# Redesigning an antibody against the KIF1B PH domain

The target is the PH domain of rat kinesin-like protein KIF1B.

Target sequence: VVSKKGYLHFKEPLSSNWAKHFVVVRRPYVFIYNSDKDPVERGIINLSTAQVEYSEDQQAMLKTPNTFAVCTKHRGVLLQALNDKDMNDWLYAFNPLLA

Starting antibody Fv, numbered sequentially along each chain: VH: QVQLVQSGAEVKKPGSSVKVSCKASGYTFTYILFNWVRQAPGQGLEYLGIIQALDGYENYNEKFKGRVTITADKSTSTAYMELSSLRSEDTAVYYCARQVDLLFPNPTNDFVWGQGTMVTVSS VL: DVVMTQSPLSLPVTLGQPASISCRSSQSLVDVLGDNLLYWFQQRPGQSPRRLIYQASTRDSGVPDRFSGSGSGTDFTLKISRVEAEDVGVYYCMQDFKNPKTFGQGTKLEIK

In silico complex, binder last:
Amino acid sequence: VVSKKGYLHFKEPLSSNWAKHFVVVRRPYVFIYNSDKDPVERGIINLSTAQVEYSEDQQAMLKTPNTFAVCTKHRGVLLQALNDKDMNDWLYAFNPLLA
Amino acid sequence: QVQLVQSGAEVKKPGSSVKVSCKASGYTFTYILFNWVRQAPGQGLEYLGIIQALDGYENYNEKFKGRVTITADKSTSTAYMELSSLRSEDTAVYYCARQVDLLFPNPTNDFVWGQGTMVTVSS
Amino acid sequence: DVVMTQSPLSLPVTLGQPASISCRSSQSLVDVLGDNLLYWFQQRPGQSPRRLIYQASTRDSGVPDRFSGSGSGTDFTLKISRVEAEDVGVYYCMQDFKNPKTFGQGTKLEIK
């Protein structure tokens, strides 16, 4: 069952760039595609082994609105939602206990 | 106050390999991106590649097609660039340059260069 | 690869006069956050490069305010309002939008 899908901004590895990817949350997995028309996922996050990190105080200090991190033991992924409401919907989809 | 210290100058024969080291201090090694750039005498800057210290994820300039290998060693906070099958046109100063790649953006976005390592390839 | 084109390649300038260096990219360098992912570096004779400007227009700490960066998308400019003797060197633009990172050819600034 899909909990949420849509576009998120991703901090790209190896550069200062941010890029847009289509994301589908089907717990416990998050599937990442280049677009909503791409039939092949380009990445998968297993939420059962990952931690979602977000703090309103930290977000305000960093001056990068609507951002949260998804961390595994090997890698962190920094994401940005379109606005405050979208942010809350994404946080809930990734970890319902954050709502 | 952040330091990148590279290994010393090298003189090499055509066909051999060179491995240049770049030791970082002043930041957690995990968050460093090591860029490698070279500059032939009197010429411009040429990008070789990059490694993310966290997980060893790397990318190379296609022009070097398997001649360049970039690695990182967490235990010594050191990145390495190895260039194989050396030619005279590989004579250049080789630079490492670091970016700090944090999970969250911060105002200390910097790009710091090492002192350079002269590699001379001569017969 | 993103091609970066600088002009002029040689820039003789009289002390105290302004200087302007152009950098053009083969594609837009604007990310989805609206930032232009372009750096300017200065390389003085016999030295390693030093970053002057990031995000097209933001000066690094310790960089004199006579240096300014401007532009967006594919067209960028580095300006020096009043050239000083210490400004002699080669100036490079570099894009950090897409790997591999790429540099302009360099602009050699000289005092005439």
């Amino acid at each position: 069952v899909v909990s949420k899908k849509g576009y998120l901004h991703f901090k790209e590895p190896l550069s200062s760039n941010w890029a847009k990817h289509f994301v589908v949350v089907r717990r416990p997995y998050v599937f990442i595609y280049n677009s909503d028309k791409d039939p092949v996922e380009r990445g998968i996050i297993n939420l059962s082994t990952a931690q979602v990190e977000y703090s309103e105080d930290q977000q305000a200090m960093l001056k990068t609105p609507n951002t949260f991190a998804v961390c595994t033991k090997h890698r962190g992924v920094l994401l940005q939602a379109l606005n405050d409401k979208d942010m809350n919907d994404w946080l809930y989809a990734f970890n319902p206990l954050l709502a | 106050q952040v330091q990148l210290v590279q290994s010393g100058a090298e003189v090499k024969k055509p066909g051999s390999s060179v491995k240049v080291s770049c030791k970082a201090s002043g930041y957690t090694f995990t968050y460093i991106l090591f860029n490698w750039v070279r500059q032939a005498p009197g010429q411009g800057l040429e990008y070789l590649g990059i490694i993310q210290a966290l997980d060893g994820y790397e990318n190379y300039n296609e022009k070097f097609k398997g001649r360049v290998t970039i690695t990182a060693d967490k235990s010594t906070s050191t990145a390495y660039m190895e260039l194989s099958s050396l030619r005279s046109e590989d004579t250049a100063v080789y630079y490492c340059a670091r970016q700090v790649d944090l999970l969250f953006p911060n105002p200390t976005n910097d790009f710091v260069w090492g002192q350079g390592t002269m590699v001379t390839v001569s017969s | 690869d993103v091609v970066m084109t600088q002009s002029p390649l040689s820039l003789p300038v009289t002390l105290g006069q302004p200087a302007s260096i152009s950098c053009r990219s083969s594609q837009s360098l604007v990310d989805v956050l609206g930032d232009n992912l372009l750096y300017w570096f200065q390389q003085r004779p016999g030295q390693s490069p030093r970053r002057l400007i990031y995000q097209a227009s933001t000066r690094d700490s310790g960089v004199p305010d006579r240096f300014s960066g401007s532009g967006s998308g594919t067209d960028f400019t580095l300006k020096i309002s009043r050239v000083e003797a210490e400004d002699v060197g080669v100036y490079y633009c570099m894009q950090d939008f897409k790997n591999p990172k790429t540099f302009g050819q360099g602009t050699k600034l000289e005092i005439k």

Every structure and binding outcome here is a computational prediction, and none comes from an experiment.

## The light chain near target Trp18

What happens when light-chain V32P and D96F are made together? Val32 rests against target His9, Trp18 and Ala19, while Asp96 touches target Ser15 and hydrogen-bonds to Ser16. The pair is predicted to be damaging, so the starting design remains the current lead. No reliable pose emerges. Phenylalanine cannot reproduce the aspartate's side-chain hydrogen bonds, and proline may distort its loop, but either swap could be responsible.

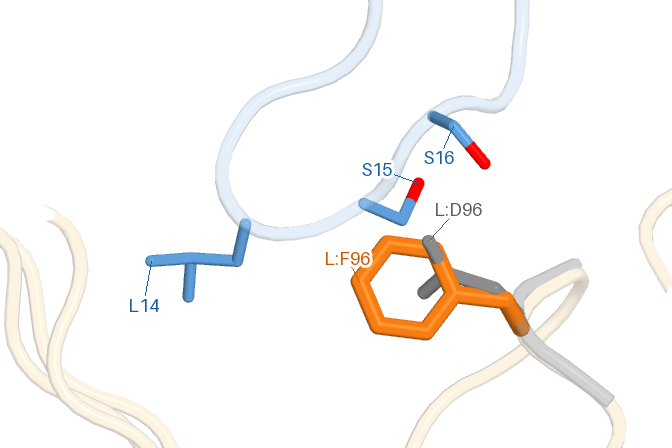
Light-chain D96F is overlaid on the earlier pose near target Leu14, Ser15 and Ser16, with the old side chain gray, the new one orange and target residues blue. Only one of the repeated predictions is pictured each time, with dashes for its possible hydrogen bonds; the text counts only contacts that most of the models share.

## The heavy chain around target Gly76

Heavy-chain Asp55, in CDR-H2, only grazes target His74 and Arg75. What does D55Y do there? This swap is predicted to be strongly advantageous, and the candidate becomes the current lead. The tyrosine lies along target Lys73 through Gly76 and hydrogen-bonds to the backbone of Thr72 and Arg75. Heavy-chain Leu103 also gains contact with target Cys71, Val77 and Leu78, although some packing elsewhere is lost. The broad ring probably covers a surface that aspartate could scarcely reach.

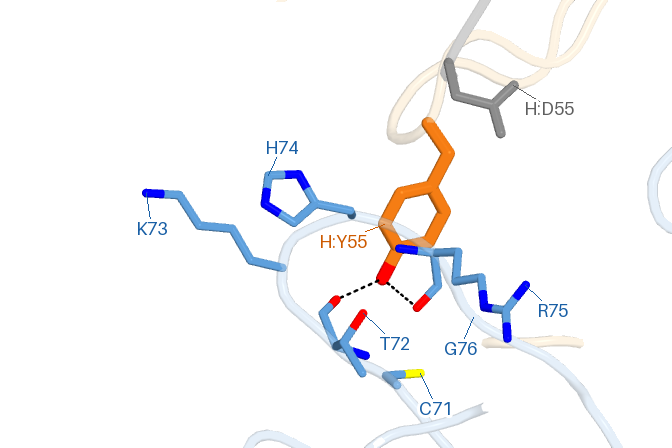
Heavy-chain D55Y is shown beside target Cys71 through Gly76.

How does heavy-chain Y55I fare, putting isoleucine where the tyrosine meets that target loop? It is predicted to be severely damaging, and Tyr55 stays. The candidate cannot be placed with confidence, but a short, branched side chain is plausibly a poor substitute for a flat ring.

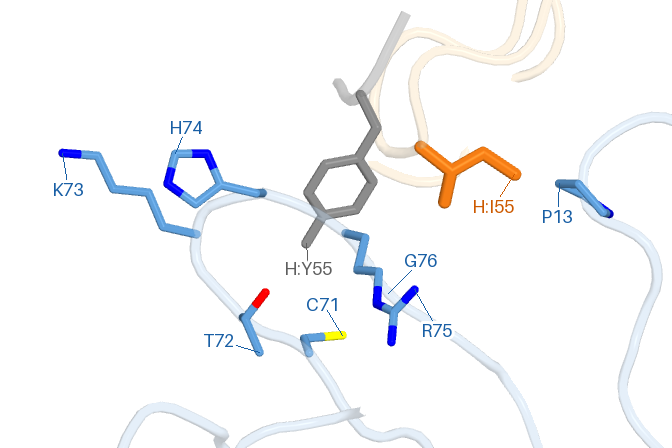
Heavy-chain Y55I is overlaid on the earlier pose near target Pro13 and Cys71 through Gly76.

What about heavy-chain Y57P with N106D? Tyr57 leans on target Pro13, Leu14 and Arg75, while Asn106, in CDR-H3, brushes target Gln58 and Met61. The combination is predicted to be damaging and is dropped. Proline hardly reaches Leu14, aspartate finds no stable partner, and heavy-chain Tyr55 loses contact with target Gly76. Removing the ring is a likely cause, though neither swap is isolated.

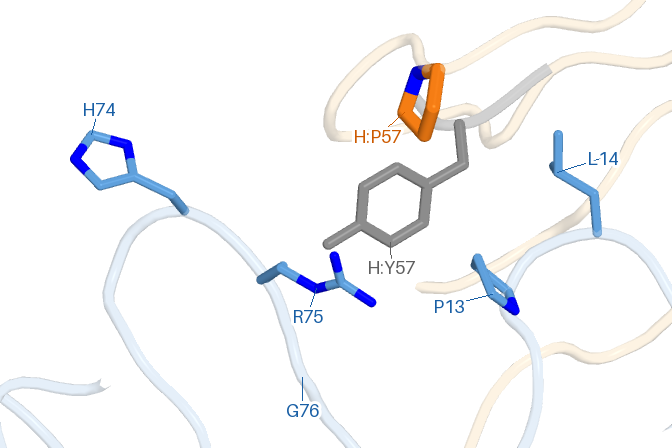
Heavy-chain Y57P is shown with target Pro13, Leu14 and Arg75.

Heavy-chain Leu103 sits against target Cys71, Gly76, Val77 and Leu78, and light-chain Lys101 hydrogen-bonds to the backbone of target Leu14. What follows from heavy-chain L103E plus light-chain K101I? Together they are predicted to be severely damaging, and neither is kept. With no dependable pose, two explanations remain open: glutamate brings charge to a nonpolar patch, and isoleucine removes a hydrogen-bond donor.

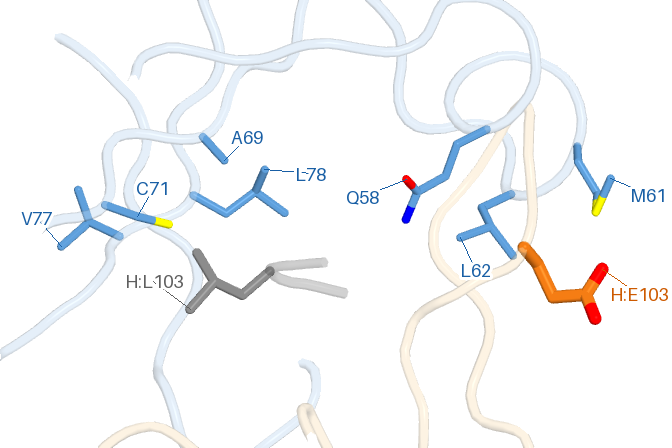
Heavy-chain L103E is overlaid on the earlier pose near target Cys71, Val77 and Leu78.

What if heavy-chain L103D replaces that same leucine, while N106S alters the faint contact with target Gln58 and Met61? This candidate is predicted to be damaging and is set aside. Asp103 forms a salt bridge with target Lys11 in place of the leucine's packing, and Ser106 stays peripheral. Light-chain Asn99 also loses its hydrogen bond to target Leu14. The new charge pair apparently cannot repay these losses.

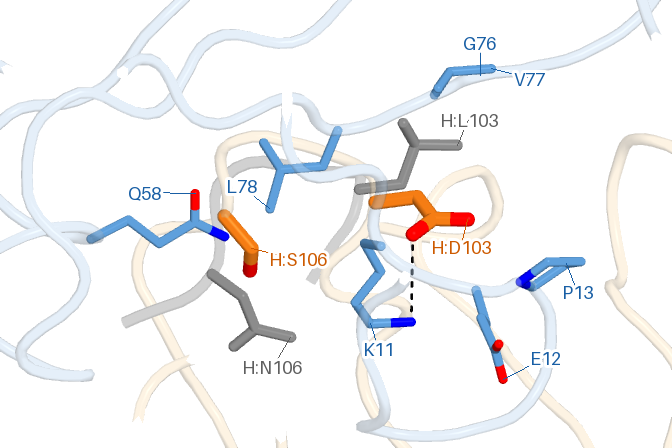
Heavy-chain L103D and N106S are shown with target Lys11, Gln58 and Gly76 through Leu78.

Heavy-chain Pro105 skims target Glu53 and Gln58. How does P105D turn out? It is predicted to be tolerated, leaving the current lead in place. Aspartate just reaches target Leu62. Heavy-chain Leu103 loses much of its packing, while heavy-chain Leu33 and Phe104 pick up target Leu14 and Tyr54, respectively, so gains and losses may cancel.

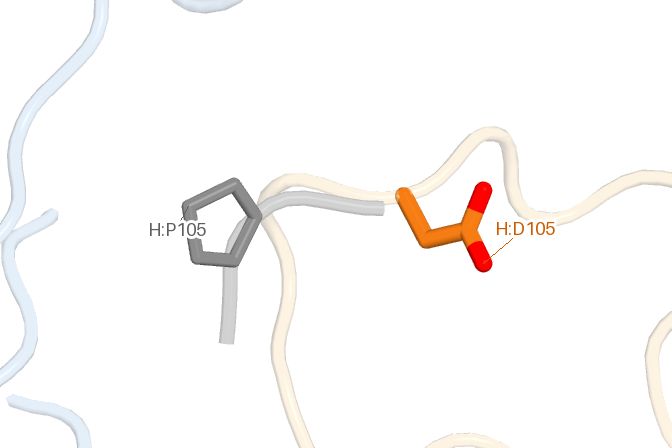
Heavy-chain P105D is shown with the old binder overlaid on the new pose and no target residue close enough to draw.

## CDR-L1 beside target His9 and Gln80

Light-chain Val32 and Leu33 both touch target His9 and Trp18, and Leu33 also meets target Gln80. What comes of V32H with L33N? The pair is predicted to be advantageous, and both swaps join the current lead. Histidine preserves the packing against His9 and Trp18, and both new side chains hydrogen-bond to Gln80. Pairing with this polar residue seems to outweigh hydrogen bonds lost elsewhere, though neither swap can be credited alone.

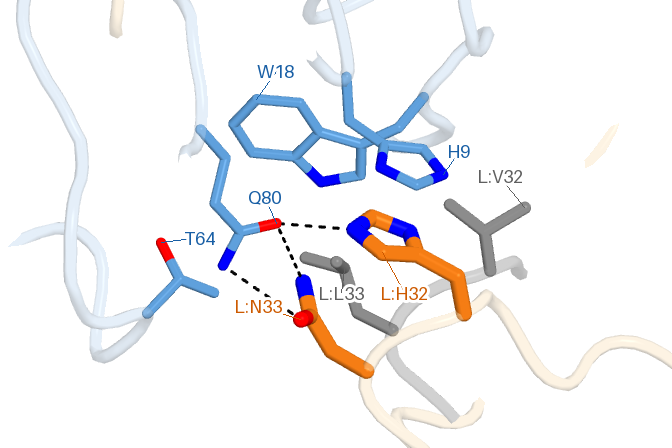
Light-chain V32H and L33N are shown with target His9, Trp18, Thr64 and Gln80.

## Heavy-chain loops near target Met61, Leu14 and Arg75

Heavy-chain Asn106 now has only a glancing contact with target Met61. Does the positive charge of N106K matter? The swap is predicted to be tolerated and is not carried forward. Lysine likewise only brushes Met61, which suggests that this position contributes little.

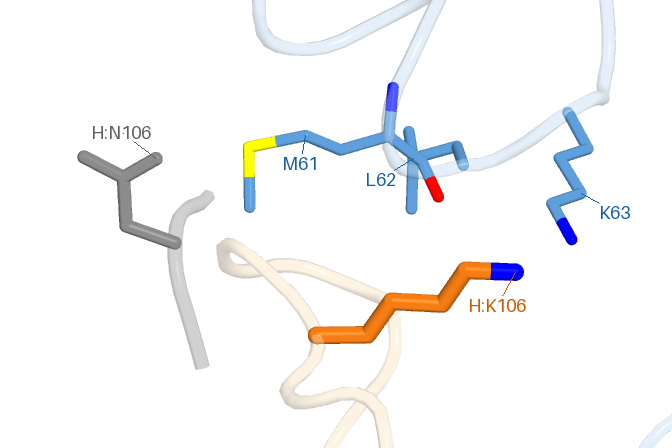
Heavy-chain N106K is shown near target Met61, Leu62 and Lys63, with the old binder overlaid on the new pose.

Heavy-chain Ile50 presses against target Leu14. What does its isomer do in I50L? The change is predicted to be damaging, so isoleucine stays. Leucine still meets Leu14, while heavy-chain Leu103 loses target Cys71. Different branching may shift the fit, but the contacts do not clearly explain the result.

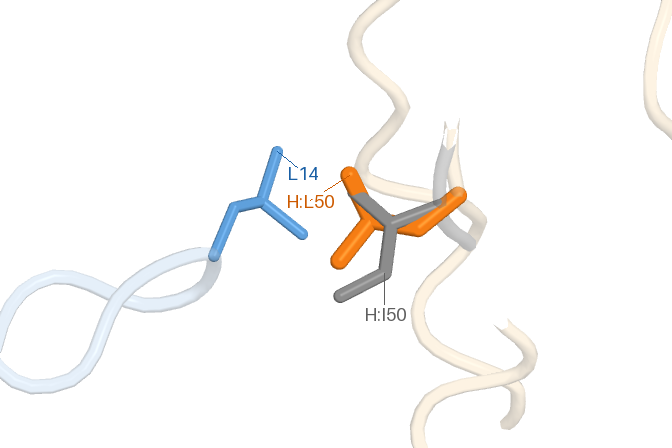
Heavy-chain I50L is shown beside target Leu14.

What happens when heavy-chain Y55F removes the hydroxyl from Tyr55, which hydrogen-bonds to target Thr72 and Arg75 and covers His74 through Gly76? This is predicted to be tolerated, and the current lead keeps tyrosine. Phenylalanine retains the packing without the hydrogen bonds. Taken with the aspartate and isoleucine variants, this points to the aromatic ring as the important feature.

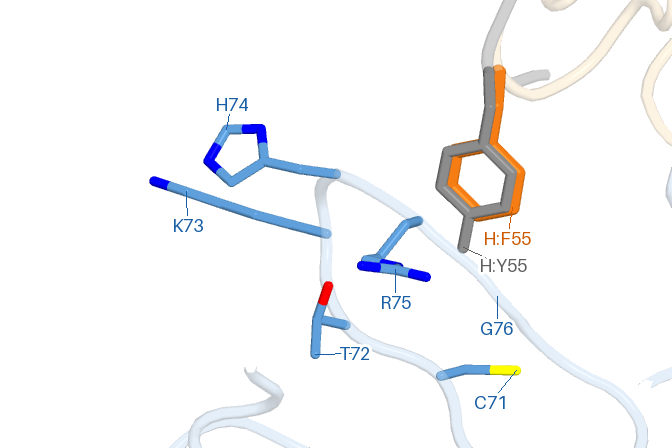
Heavy-chain Y55F is shown beside target Cys71 through Gly76.

Heavy-chain Asn59 lies just within reach of target Leu14. How does a larger side chain fare in N59Y? It is predicted to be tolerated but is not adopted. Tyrosine makes equally little contact, and light-chain Asn99 trades packing against Leu14 for a hydrogen bond to its backbone. The added ring seems to find little to cover.

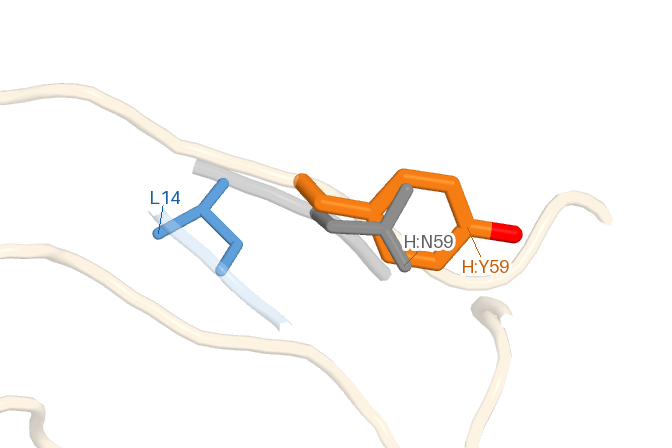
Heavy-chain N59Y is shown beside target Leu14.

## CDR-L1 near target Thr64

Light-chain Asp35 makes only slight contact with target Thr64. What is the effect of neutralizing it with D35N? The swap is predicted to be advantageous and enters the current lead. Asn35 hydrogen-bonds to the backbone of target Leu62 and Lys63. Light-chain Gln55 and heavy-chain Phe104 gain hydrogen bonds to target Leu62 and Gln58, respectively, although heavy-chain Leu103 sheds some packing. An amide can donate hydrogen bonds to backbone carbonyls, whereas a carboxylate cannot, which probably explains the gain.

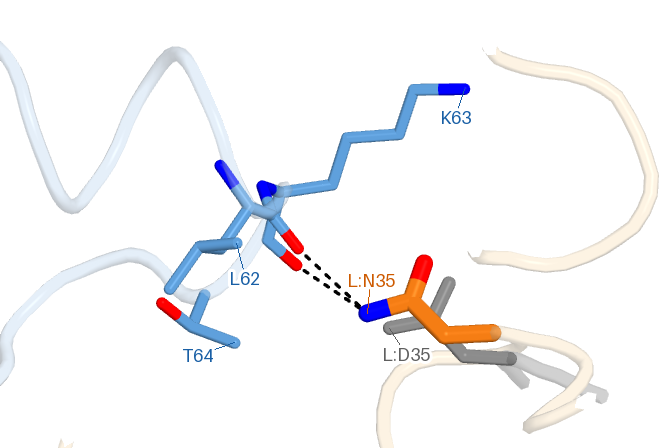
Light-chain D35N is shown with target Leu62, Lys63 and Thr64.

With Asn35 bonded to that backbone, what does the longer side chain of light-chain N35E bring? It is predicted to be damaging, and asparagine is retained. Glutamate touches target Lys63 but loses the hydrogen bonds. Even beside a lysine, this position appears to prefer a neutral donor to either acidic residue.

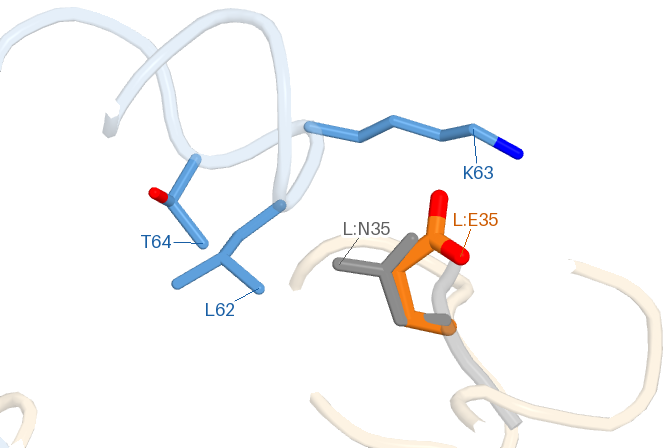
Light-chain N35E is shown with target Leu62, Lys63 and Thr64.

## CDR-H3 between target Val77 and Gln58

Heavy-chain Leu103 now rests on target Gly76 and Val77. How does L103M compare? Methionine is predicted to be tolerated, without displacing the current lead. It keeps those contacts and adds target Pro13, suggesting that another nonpolar side chain of similar size can do the same job.

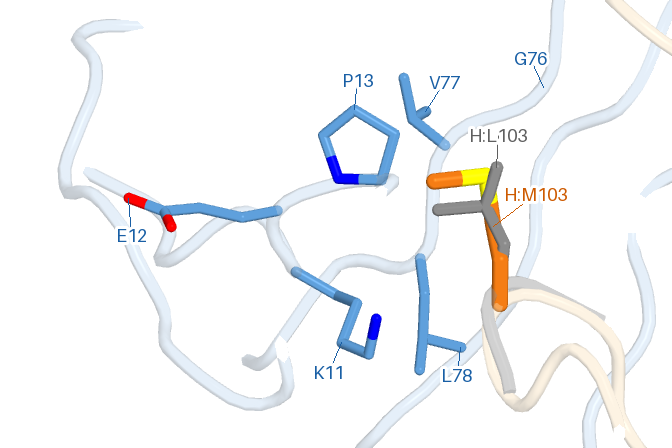
Heavy-chain L103M is shown with target Pro13, Gly76 and Val77.

And what does heavy-chain N106S do by itself, where asparagine grazes target Gln58 and Met61? It is predicted to be tolerated, and asparagine stays. Serine keeps the same faint contacts, while heavy-chain Leu103 regains target Cys71 and Leu78. This implicates L103D in the earlier damaging pair, although the surrounding design has since changed.

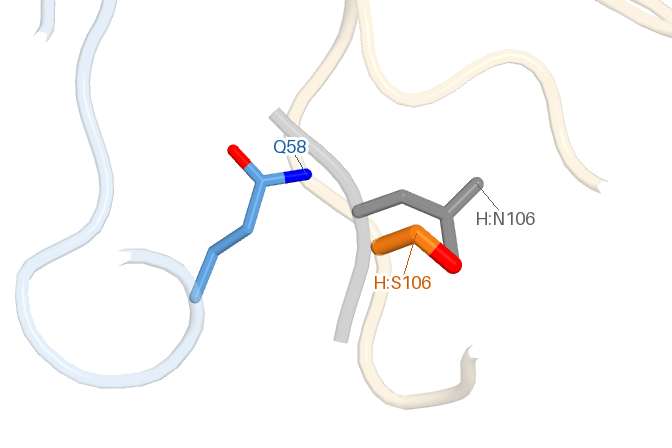
Heavy-chain N106S is shown beside target Gln58.

## The whole interface

The best design combines heavy-chain D55Y with light-chain V32H, L33N and D35N. It is predicted to be far better than the start, and its interface is modelled with confidence.

Final sequence: VH: QVQLVQSGAEVKKPGSSVKVSCKASGYTFTYILFNWVRQAPGQGLEYLGIIQALYGYENYNEKFKGRVTITADKSTSTAYMELSSLRSEDTAVYYCARQVDLLFPNPTNDFVWGQGTMVTVSS VL: DVVMTQSPLSLPVTLGQPASISCRSSQSLVDHNGNNLLYWFQQRPGQSPRRLIYQASTRDSGVPDRFSGSGSGTDFTLKISRVEAEDVGVYYCMQDFKNPKTFGQGTKLEIK

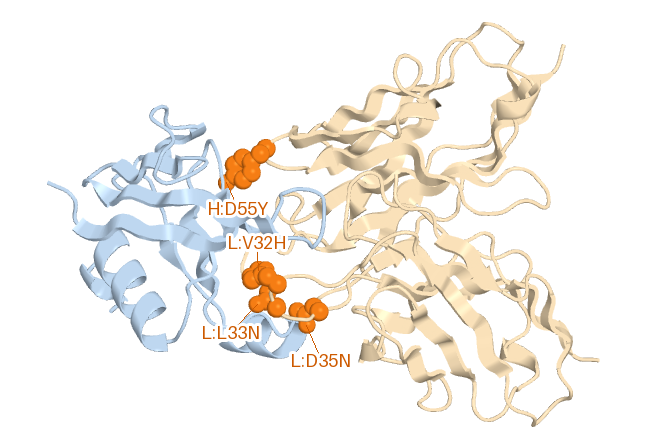
The final complex shows the target in pale blue and the binder in pale orange, with side chains that differ from the start as orange spheres.

On the heavy chain, the predictions favor an aromatic ring at position 55 against target His74 through Gly76, leucine or methionine at 103 against target Gly76 and Val77, and isoleucine over leucine at 50 beside target Leu14. On the light chain, they favor a neutral hydrogen-bond donor at 35 for the backbone of target Leu62 and Lys63, along with the His32 and Asn33 pair facing target His9, Trp18 and Gln80.

Heavy-chain Tyr57 and light-chain Asp96 and Lys101 also look worth preserving for their hold on the target loop from Pro13 to Ser16, though that evidence comes only from paired swaps. Heavy-chain positions 59, 105 and 106 accept the single swaps tried without clear benefit. The predictions argue against isoleucine or aspartate at heavy-chain 55, acidic residues at light-chain 35 and, less certainly, acidic residues at heavy-chain 103.